The target is a putative MarR family transcriptional regulator from Actinomycetota.

Target sequence: MTQVPWLDDHQQRVWRAWLQVNGRLTAQMQRNMQADAGLSLPDFEVLVMLTDVESGSVRVSDLARGLQWERSRLSHHLTRMEKRGLVARAECVEDGRGAIVLLTPQGRTAIEAAAPAHVRTVRQLFIDRLDEADLAALNRITDKLLEGLPPQG

Starting binder sequence: SNKNYSEGAKKLLETITKGFEEDGAYTKKEVEVLAKSFKRFADQIPDKESQDYKDNMGLYEGLEELLARSQ

The two are predicted to dock like this:
């Protein structure tokens, strides 16, 4: 039997709503981040990752793994961020481990200014619209879905 | 000497210093590249009285001192 296992009407409504929420939430967060801080969401993600590391530095390969980005994509993005003074890079030719990336003072100022506004955005668009039962249900749902998806590297 | 850079810049300088002197995380060449980068950032800042300028110059000068004492 080669029948396609089409979604029923209810399943399709749920699936489409999930896609719409993810797309619209991401788009609004990007608009707010740009308006509030002059940063893209990818800029913010890189800066957050760098602030979470106690040393304030990380190899490009480790950063790419943590972000789940291809190394070449990250390198291009870091080039743009470096031109804006948000990060600094130093290449390690001798040991072949690739460049180190550091958060600059301007980058730290940018993330510190951006983070409170971003938290307010996440509350307004997502967290504060849900009660405790909703959050618990969503946590169970996301746990189930993540078990079936490829792990982060 | 009396340095006018922020706590963030001080912490970054400490991180690089420890990585170079204690952990072997950075080579001398990598520290040289970082120092040049901070000088370049400072040179691009028009307001030489701004905190951004002072921070980048402080990092540059601190790394140059680190390099000088490491020879």
């Amino acid at each position: 039997m080669t029948q396609v296992p089409w979604l029923d009407d209810h399943q399709q409504r749920v699936w489409r709503a999930w896609l719409q929420v993810n797309g619209r939430l991401t788009a609004q967060m990007q608009r707010n981040m740009q308006a509030d801080a002059g940063l893209s969401l990818p800029d913010f993600e890189v800066l957050v990752m760098l602030t979470d590391v106690e040393s304030g530095s990380v190899r490009v390969s480790d950063l790419a793994r943590g972000l789940q980005w291809e190394r070449s994509r990250l390198s291009h993005h870091l080039t743009r961020m470096e031109k804006r003074g948000l990060v600094a890079r130093a290449e390690c030719v001798e040991d072949g481990r690739g460049a180190i990336v550091l958060l600059t003072p301007q980058g730290r100022t940018a993330i510190e200014a951006a983070a409170p506004a971003h938290v307010r955005t996440v509350r307004q668009l997502f967290i504060d619209r849900l009660d405790e039962a909703d959050l618990a249900a969503l946590n169970r749902i996301t746990d189930k879905l993540l078990e079936g998806l490829p792990p982060q590297g | 000497s009396n340095k006018n850079y922020s706590e963030g810049a001080k912490k970054l300088l400490e991180t690089i210093t420890k990585g170079f002197e204690e952990d072997g995380a950075y080579t001398k060449k990598e520290v040289e590249v970082l120092a040049k980068s901070f000088k370049r950032f400072a040179d691009q800042i028009p307001d030489k009285e701004s905190q951004d300028y002072k921070d980048n110059m402080g990092l540059y000068e601190g790394l140059e001192e680190l390099l000088a004492r490491s020879q």

All structures and outcomes here are model predictions, and none comes from an experiment.

What happens with Phe41Ala + Asp55Val in the binder? Phe41, in helix 2, rests against the target's Glu82 and Gly85, and Asp55, in helix 3, against its Pro105.

Prediction: The calculation disfavors this candidate and cannot place it on the target with confidence. Losing the ring may remove useful packing, though either substitution could be responsible. The starting design remains the parent.

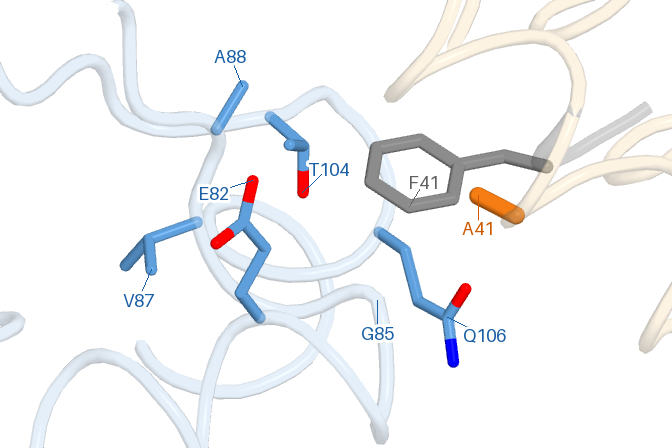
Phe41Ala near target Glu82 and Gly85, with the old side chain gray, the new one orange and target residues blue. The close-ups each come from a single predicted structure, whose polar contacts are dashed; only those that persist from model to model count as bonds in the text.

How does Phe38Tyr + Phe41Leu fare? These helix 2 rings cover target Ala88 and the Glu82/Gly85 patch, respectively.

Prediction: The pair is expected to hurt, and no reliable binding arrangement emerges. An added hydroxyl or a lost flat face might spoil the fit, but the two effects cannot be separated.

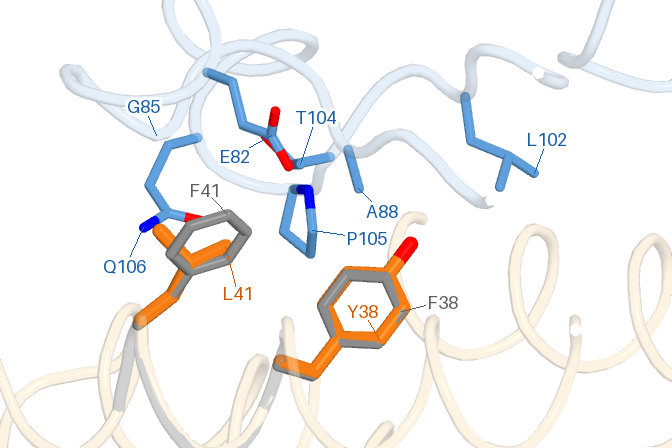
Phe38Tyr + Phe41Leu, laid onto the parent's pose, near target Glu82, Gly85 and Ala88.

What about Glu30Asp + Phe41Ser? Glu30, in helix 2, forms a salt bridge with target Arg59 and touches Ala90, while Phe41 meets Glu82 and Gly85.

Prediction: This candidate is also disfavored, with its placement uncertain. Both side chains shrink, so both may fall short of their partners.

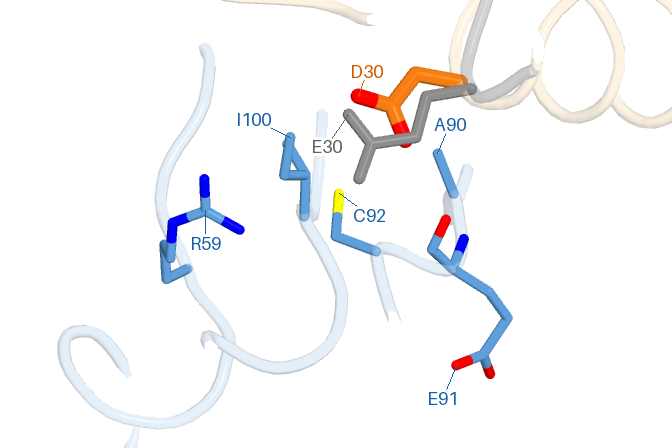
Glu30Asp near target Arg59, Ala90 and Ile100.

What does Gly8Glu do? Gly8, in helix 1, only grazes target Arg108.

Prediction: The calculation favors it, and it becomes the parent. Glu8 lies against Arg108, although the target's like-charged Glu112 is close. Glutamate probably offers useful reach toward the arginine, and may steady the helix better than flexible glycine.

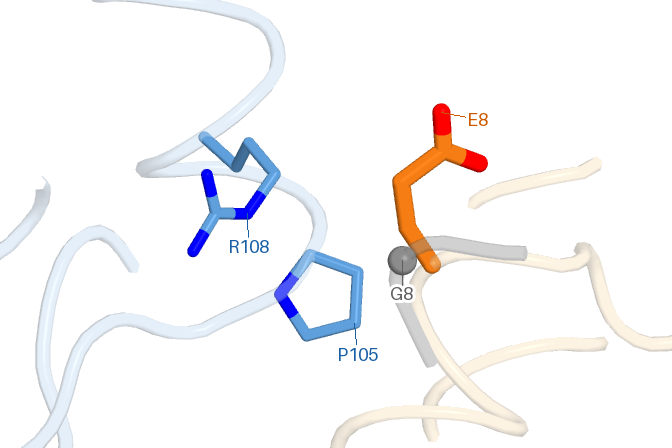
Gly8Glu near target Pro105 and Arg108.

How does Asp23Asn + Asp52Val compare? Asp23, in helix 1, has no lasting target contact, and Asp52, in helix 3, leans on target Gln106.

Prediction: The pair is expected to help greatly, and both substitutions carry forward. Asn23 stays clear of the target, and Val52 still meets Gln106. Binder Glu8 and Ala9 gain contact with Pro105, while Phe41 trades Glu82 for Arg84 and binder Arg40 loses its salt bridge to Glu82. Valine may be easier to bury than a charged aspartate, but neither substitution can be credited alone.

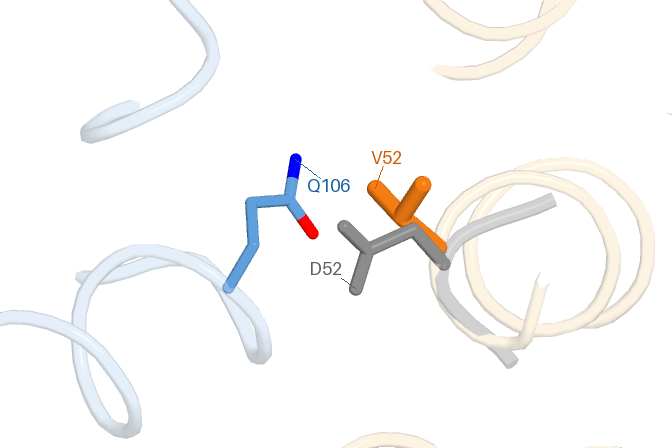
Asp52Val beside target Gln106.

What follows from Glu8Met + Gln44Tyr? Glu8 now touches target Pro105 and lies near Glu112, while Gln44, in helix 2, brushes Lys83.

Prediction: The calculation strongly disfavors this candidate. Met8 reaches Pro105 and Arg108, but Tyr44 finds no stable partner. Binder Ala9 leaves Pro105 and Phe41 leaves Arg84, which may outweigh any relief of charge repulsion.

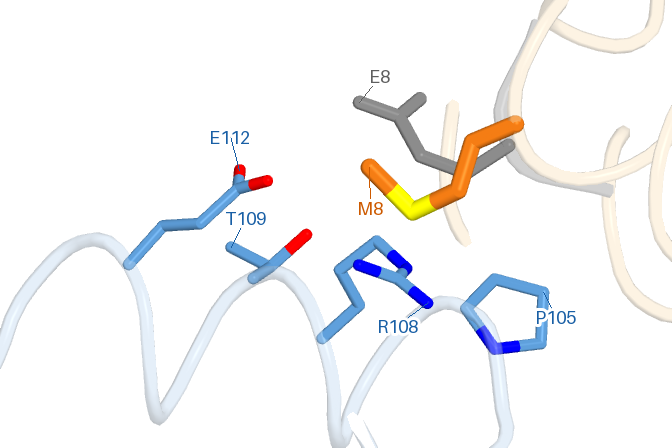
Glu8Met near target Pro105, Arg108 and Glu112.

What does Glu30Asp do alone? In this parent, Glu30 pairs with target Arg59 and lies over the strand residues Ala90 and Ile100.

Prediction: It is expected to hurt badly. Asp30 keeps only Ala90, and binder Ala9 and Leu12 slip off Pro105. The charge is unchanged, so the missing length is the likely problem.

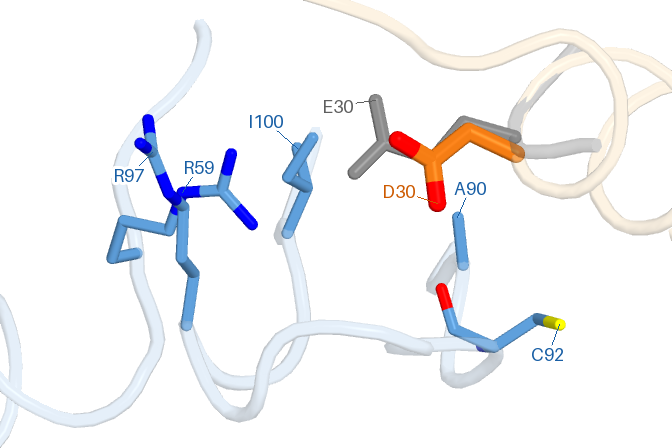
Glu30Asp near target Arg59, Ala90 and Ile100.

How does Thr15Ile + Phe41Gln fare? Thr15, in helix 1, skims the target's loop residues Ser55 and Gly56, and Phe41 sits against Arg84 and Gly85.

Prediction: This pair is heavily disfavored. Ile15 adds no contact, Gln41 only grazes Glu82 and Gly85, and binder Asn56 loses its hydrogen bond to Gln106. A flexible polar chain may be a poor replacement for a ring lying over glycine's exposed backbone.

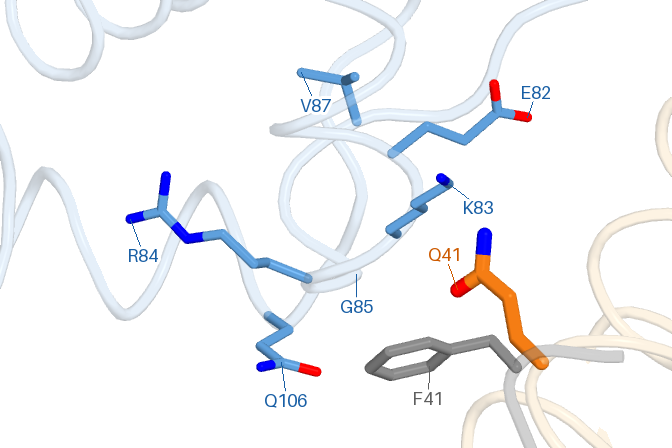
Phe41Gln near target Glu82, Arg84 and Gly85.

What is the effect of Phe38Trp? Phe38 rests on Ala88 in a target strand.

Prediction: The calculation disfavors it. Trp38 touches the same alanine and gains nothing else. The extra bulk may fit awkwardly, but the contacts do not explain the result.

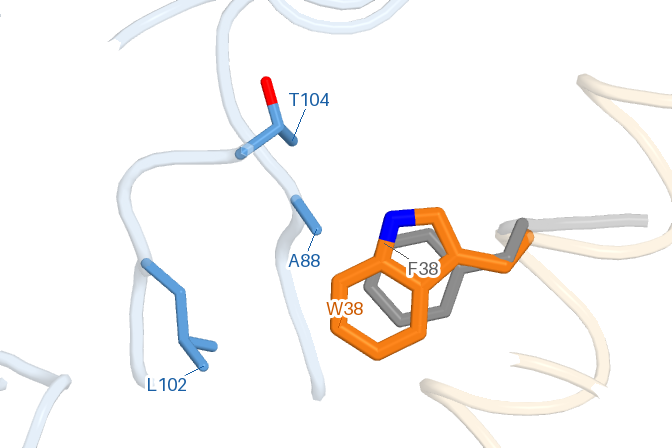
Phe38Trp near target Ala88, Leu102 and Thr104.

What about Ser37Gln + Phe41Leu? Ser37, in helix 2, lightly touches target Glu82 and Ala88, while Phe41 covers Arg84 and Gly85.

Prediction: Together they are expected to hurt. Gln37 makes a hydrogen bond to Glu82, but Leu41 keeps only Gly85, and the bond from binder Asn56 to Gln106 disappears. The new bond apparently does not repay these losses.

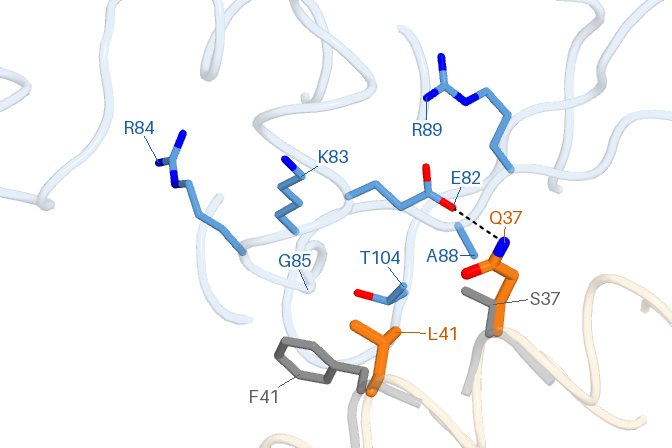
Ser37Gln + Phe41Leu near target Glu82, Arg84 and Gly85.

How does Tyr26Phe + Leu34Ile compare? Tyr26, in a binder loop, contacts target Ser57 and Ile100. Leu34, in helix 2, spans Ala88, Ala90 and Leu102.

Prediction: The candidate is disfavored. Phe26 adds Leu102 to its contacts, while Ile34 loses Ala88. Isoleucine branches nearer the backbone and may cover this nonpolar strand surface less well.

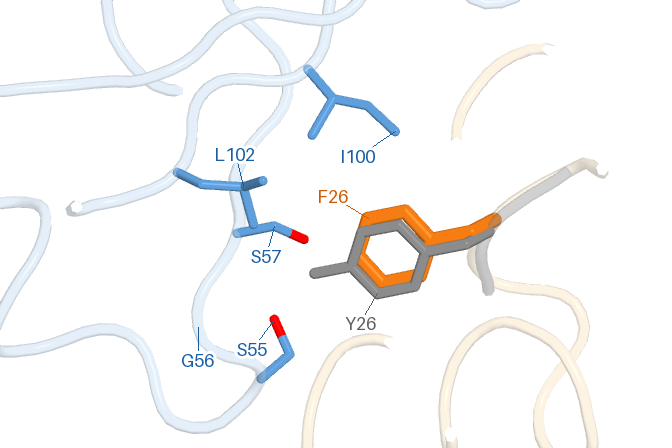
Tyr26Phe near target Ser57, Ile100 and Leu102.

What happens with Glu8Lys + Leu34Phe? Glu8 touches target Pro105 near Glu112, and Leu34 lies across Ala88, Ala90 and Leu102.

Prediction: The calculation strongly disfavors the pair. Lys8 forms a salt bridge with Glu112, and Phe34 extends to Arg89 and Ile100. However, binder Ala9, Phe38 and Phe41 lose Pro105, Ala88 and Arg84, respectively. The larger ring may displace its neighbors, though the charge reversal could also contribute.

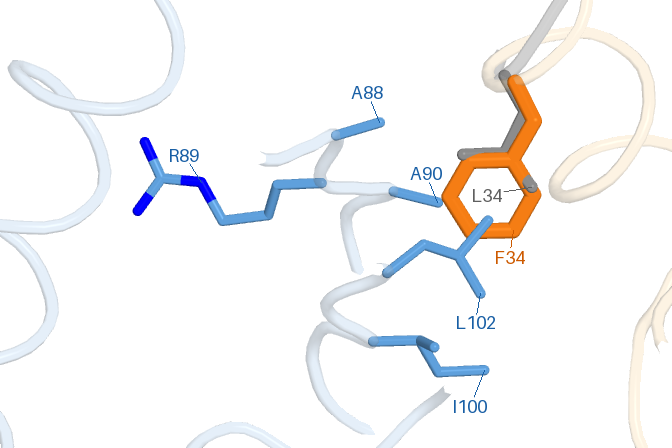
Leu34Phe near target Ala88, Ala90, Ile100 and Leu102.

What does Glu8Ala + Gln44Glu do? Glu8 meets target Pro105 close to Glu112, and Gln44 just reaches Lys83.

Prediction: It is expected to hurt. Ala8 scarcely touches Arg108, and Glu44 makes no lasting pair with Lys83. Binder Ala9 and Leu12 both leave Pro105, suggesting that helix 1 sits less securely.

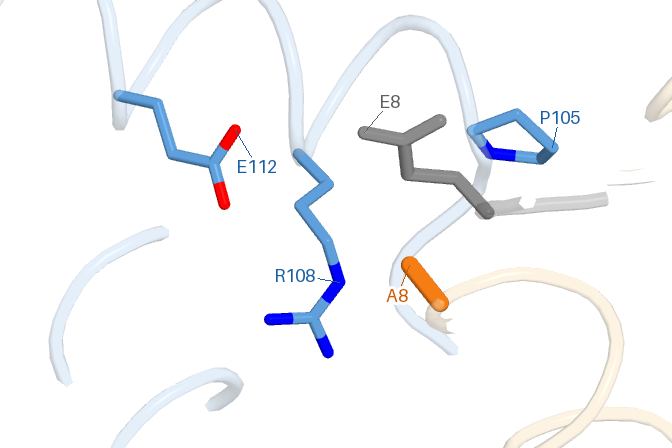
Glu8Ala near target Pro105, Arg108 and Glu112.

How does Ser6Leu + Thr15Gln fare? Ser6, in the loop before helix 1, grazes target Pro105, and Thr15 skims Ser55 and Gly56.

Prediction: This candidate is strongly disfavored. Gln15 hydrogen-bonds to the Ser55 backbone and rests on Gly56, while Leu6 has no stable partner. Leucine may be left exposed, but the contacts do not account for so large a setback.

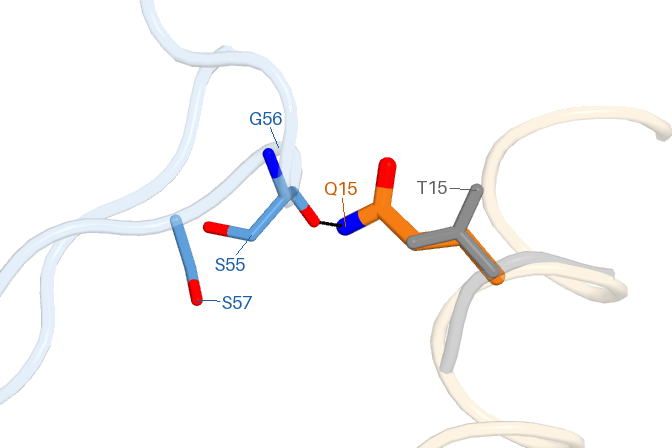
Thr15Gln near target Ser55, Gly56 and Ser57.

What about Tyr26Phe + Thr27Glu? In the binder's loop, Tyr26 contacts target Ser57 and Ile100, and Thr27 brushes Arg97.

Prediction: The calculation favors this pair, which gives the new parent. Phe26 again adds Leu102, and Glu27 forms a salt bridge with Arg97 despite the nearby target Asp95. Binder Glu30 also gains Cys92. The charge pairing is a plausible benefit, though neither substitution is tested alone.

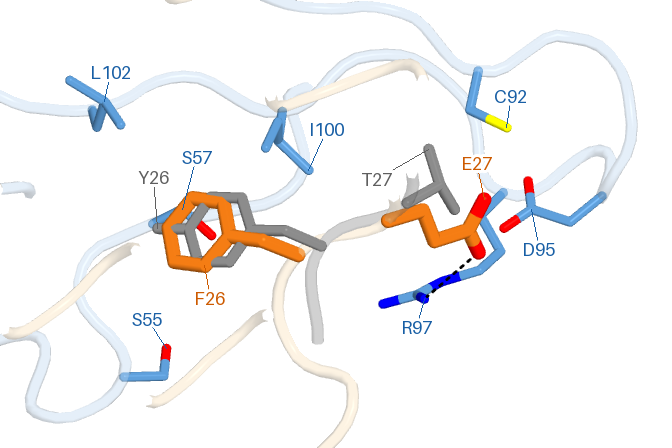
Tyr26Phe + Thr27Glu near target Asp95, Arg97, Ile100 and Leu102.

What follows from Phe41Tyr + Met57Leu? Phe41 lies against target Arg84 and Gly85, while Met57, in helix 3, has no regular target contact.

Prediction: A large setback is expected. Tyr41 hydrogen-bonds to the backbone at Glu82 and Val87 and touches Gly85, Thr104 and Gln106, while Leu57 stays off the target. Binder Glu8, Ala9 and Leu12 all lose Pro105, so the local gains may come at the expense of helix 1.

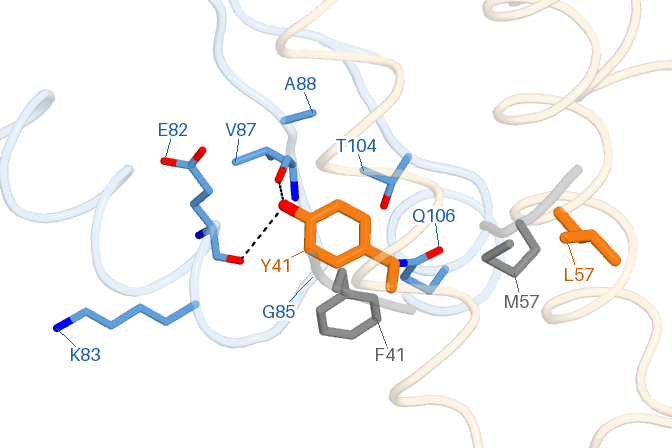
Phe41Tyr near target Glu82, Gly85, Val87, Thr104 and Gln106.

How does Ala9Val + Phe41Trp compare? Ala9, in helix 1, sits on target Pro105, and Phe41 on Arg84 and Gly85.

Prediction: The calculation disfavors it by a wide margin. Trp41 reaches Gly85, Ala88, Thr104 and Gln106, but the binder shifts. Its Val9 and Leu12 lose Pro105, and Phe26 loses Leu102. Added bulk at either position may force the move.

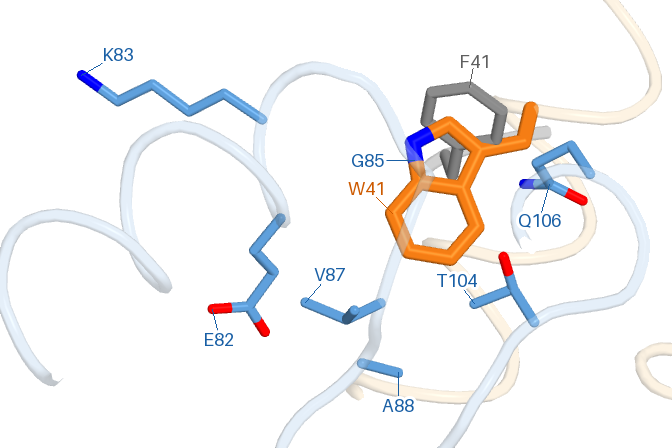
Phe41Trp near target Gly85, Ala88, Thr104 and Gln106.

What is the effect of Ala9Glu + Gln44Met? Ala9 rests on target Pro105, and Gln44 grazes Lys83.

Prediction: These substitutions are expected to hurt considerably, even with a new salt bridge from binder Lys29 to target Glu94. Glu9 hardly touches Pro105, and Met44 remains marginal. As with valine, a side chain larger than alanine may not fit against the proline.

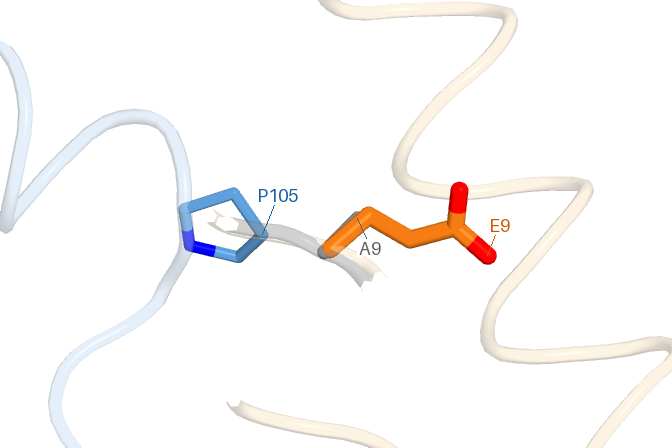
Ala9Glu beside target Pro105.

What does Asn56Thr do? Asn56, in helix 3, hydrogen-bonds to target Gln106.

Prediction: It is strongly disfavored by the calculation. Thr56 makes no lasting contact, binder Leu34 and Phe38 lose Ala88, and Phe41 loses Arg84. Threonine is probably too short to keep a bond that helps position the binder.

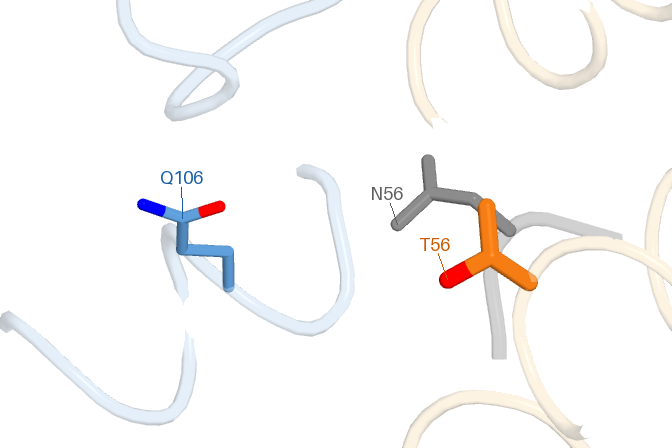
Asn56Thr beside target Gln106.

The best design overall carries Gly8Glu + Asp23Asn + Tyr26Phe + Thr27Glu + Asp52Val. The calculation favors it strongly over the start and models its interface with confidence.

Final binder sequence: SNKNYSEEAKKLLETITKGFEENGAFEKKEVEVLAKSFKRFADQIPDKESQVYKDNMGLYEGLEELLARSQ

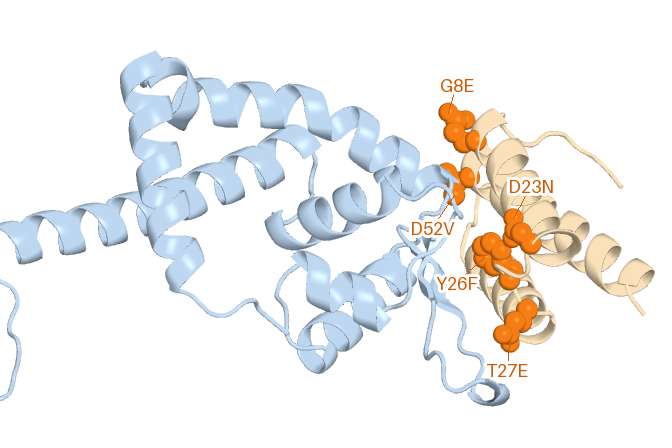
The final complex, with the target pale blue, the binder pale orange and side chains that differ from the start as orange spheres.

Against this target, the predictions favor nonpolar coverage of the strand residues Ala88, Ala90, Ile100 and Leu102, supplied by binder Leu12, Phe26, Val33, Leu34 and Phe38. They favor a full-length glutamate at binder position 30 and phenylalanine at 41, over target Arg84 and Gly85. Target Pro105 is best surrounded by binder Glu8, a small Ala9, Leu12 and Leu59. Beside it, target Gln106 takes Val52 and a hydrogen bond from Asn56, while binder Glu27 pairs with target Arg97.

The predictions argue against shortening binder Glu30 or Asn56 and against enlarging Phe38. Every candidate that replaces Ala9, Leu34 or Phe41 is also disfavored, although each has a second substitution that may share the blame. Keeping the strands and Pro105 covered together appears to matter more than adding a hydrogen bond or salt bridge that disturbs that fit.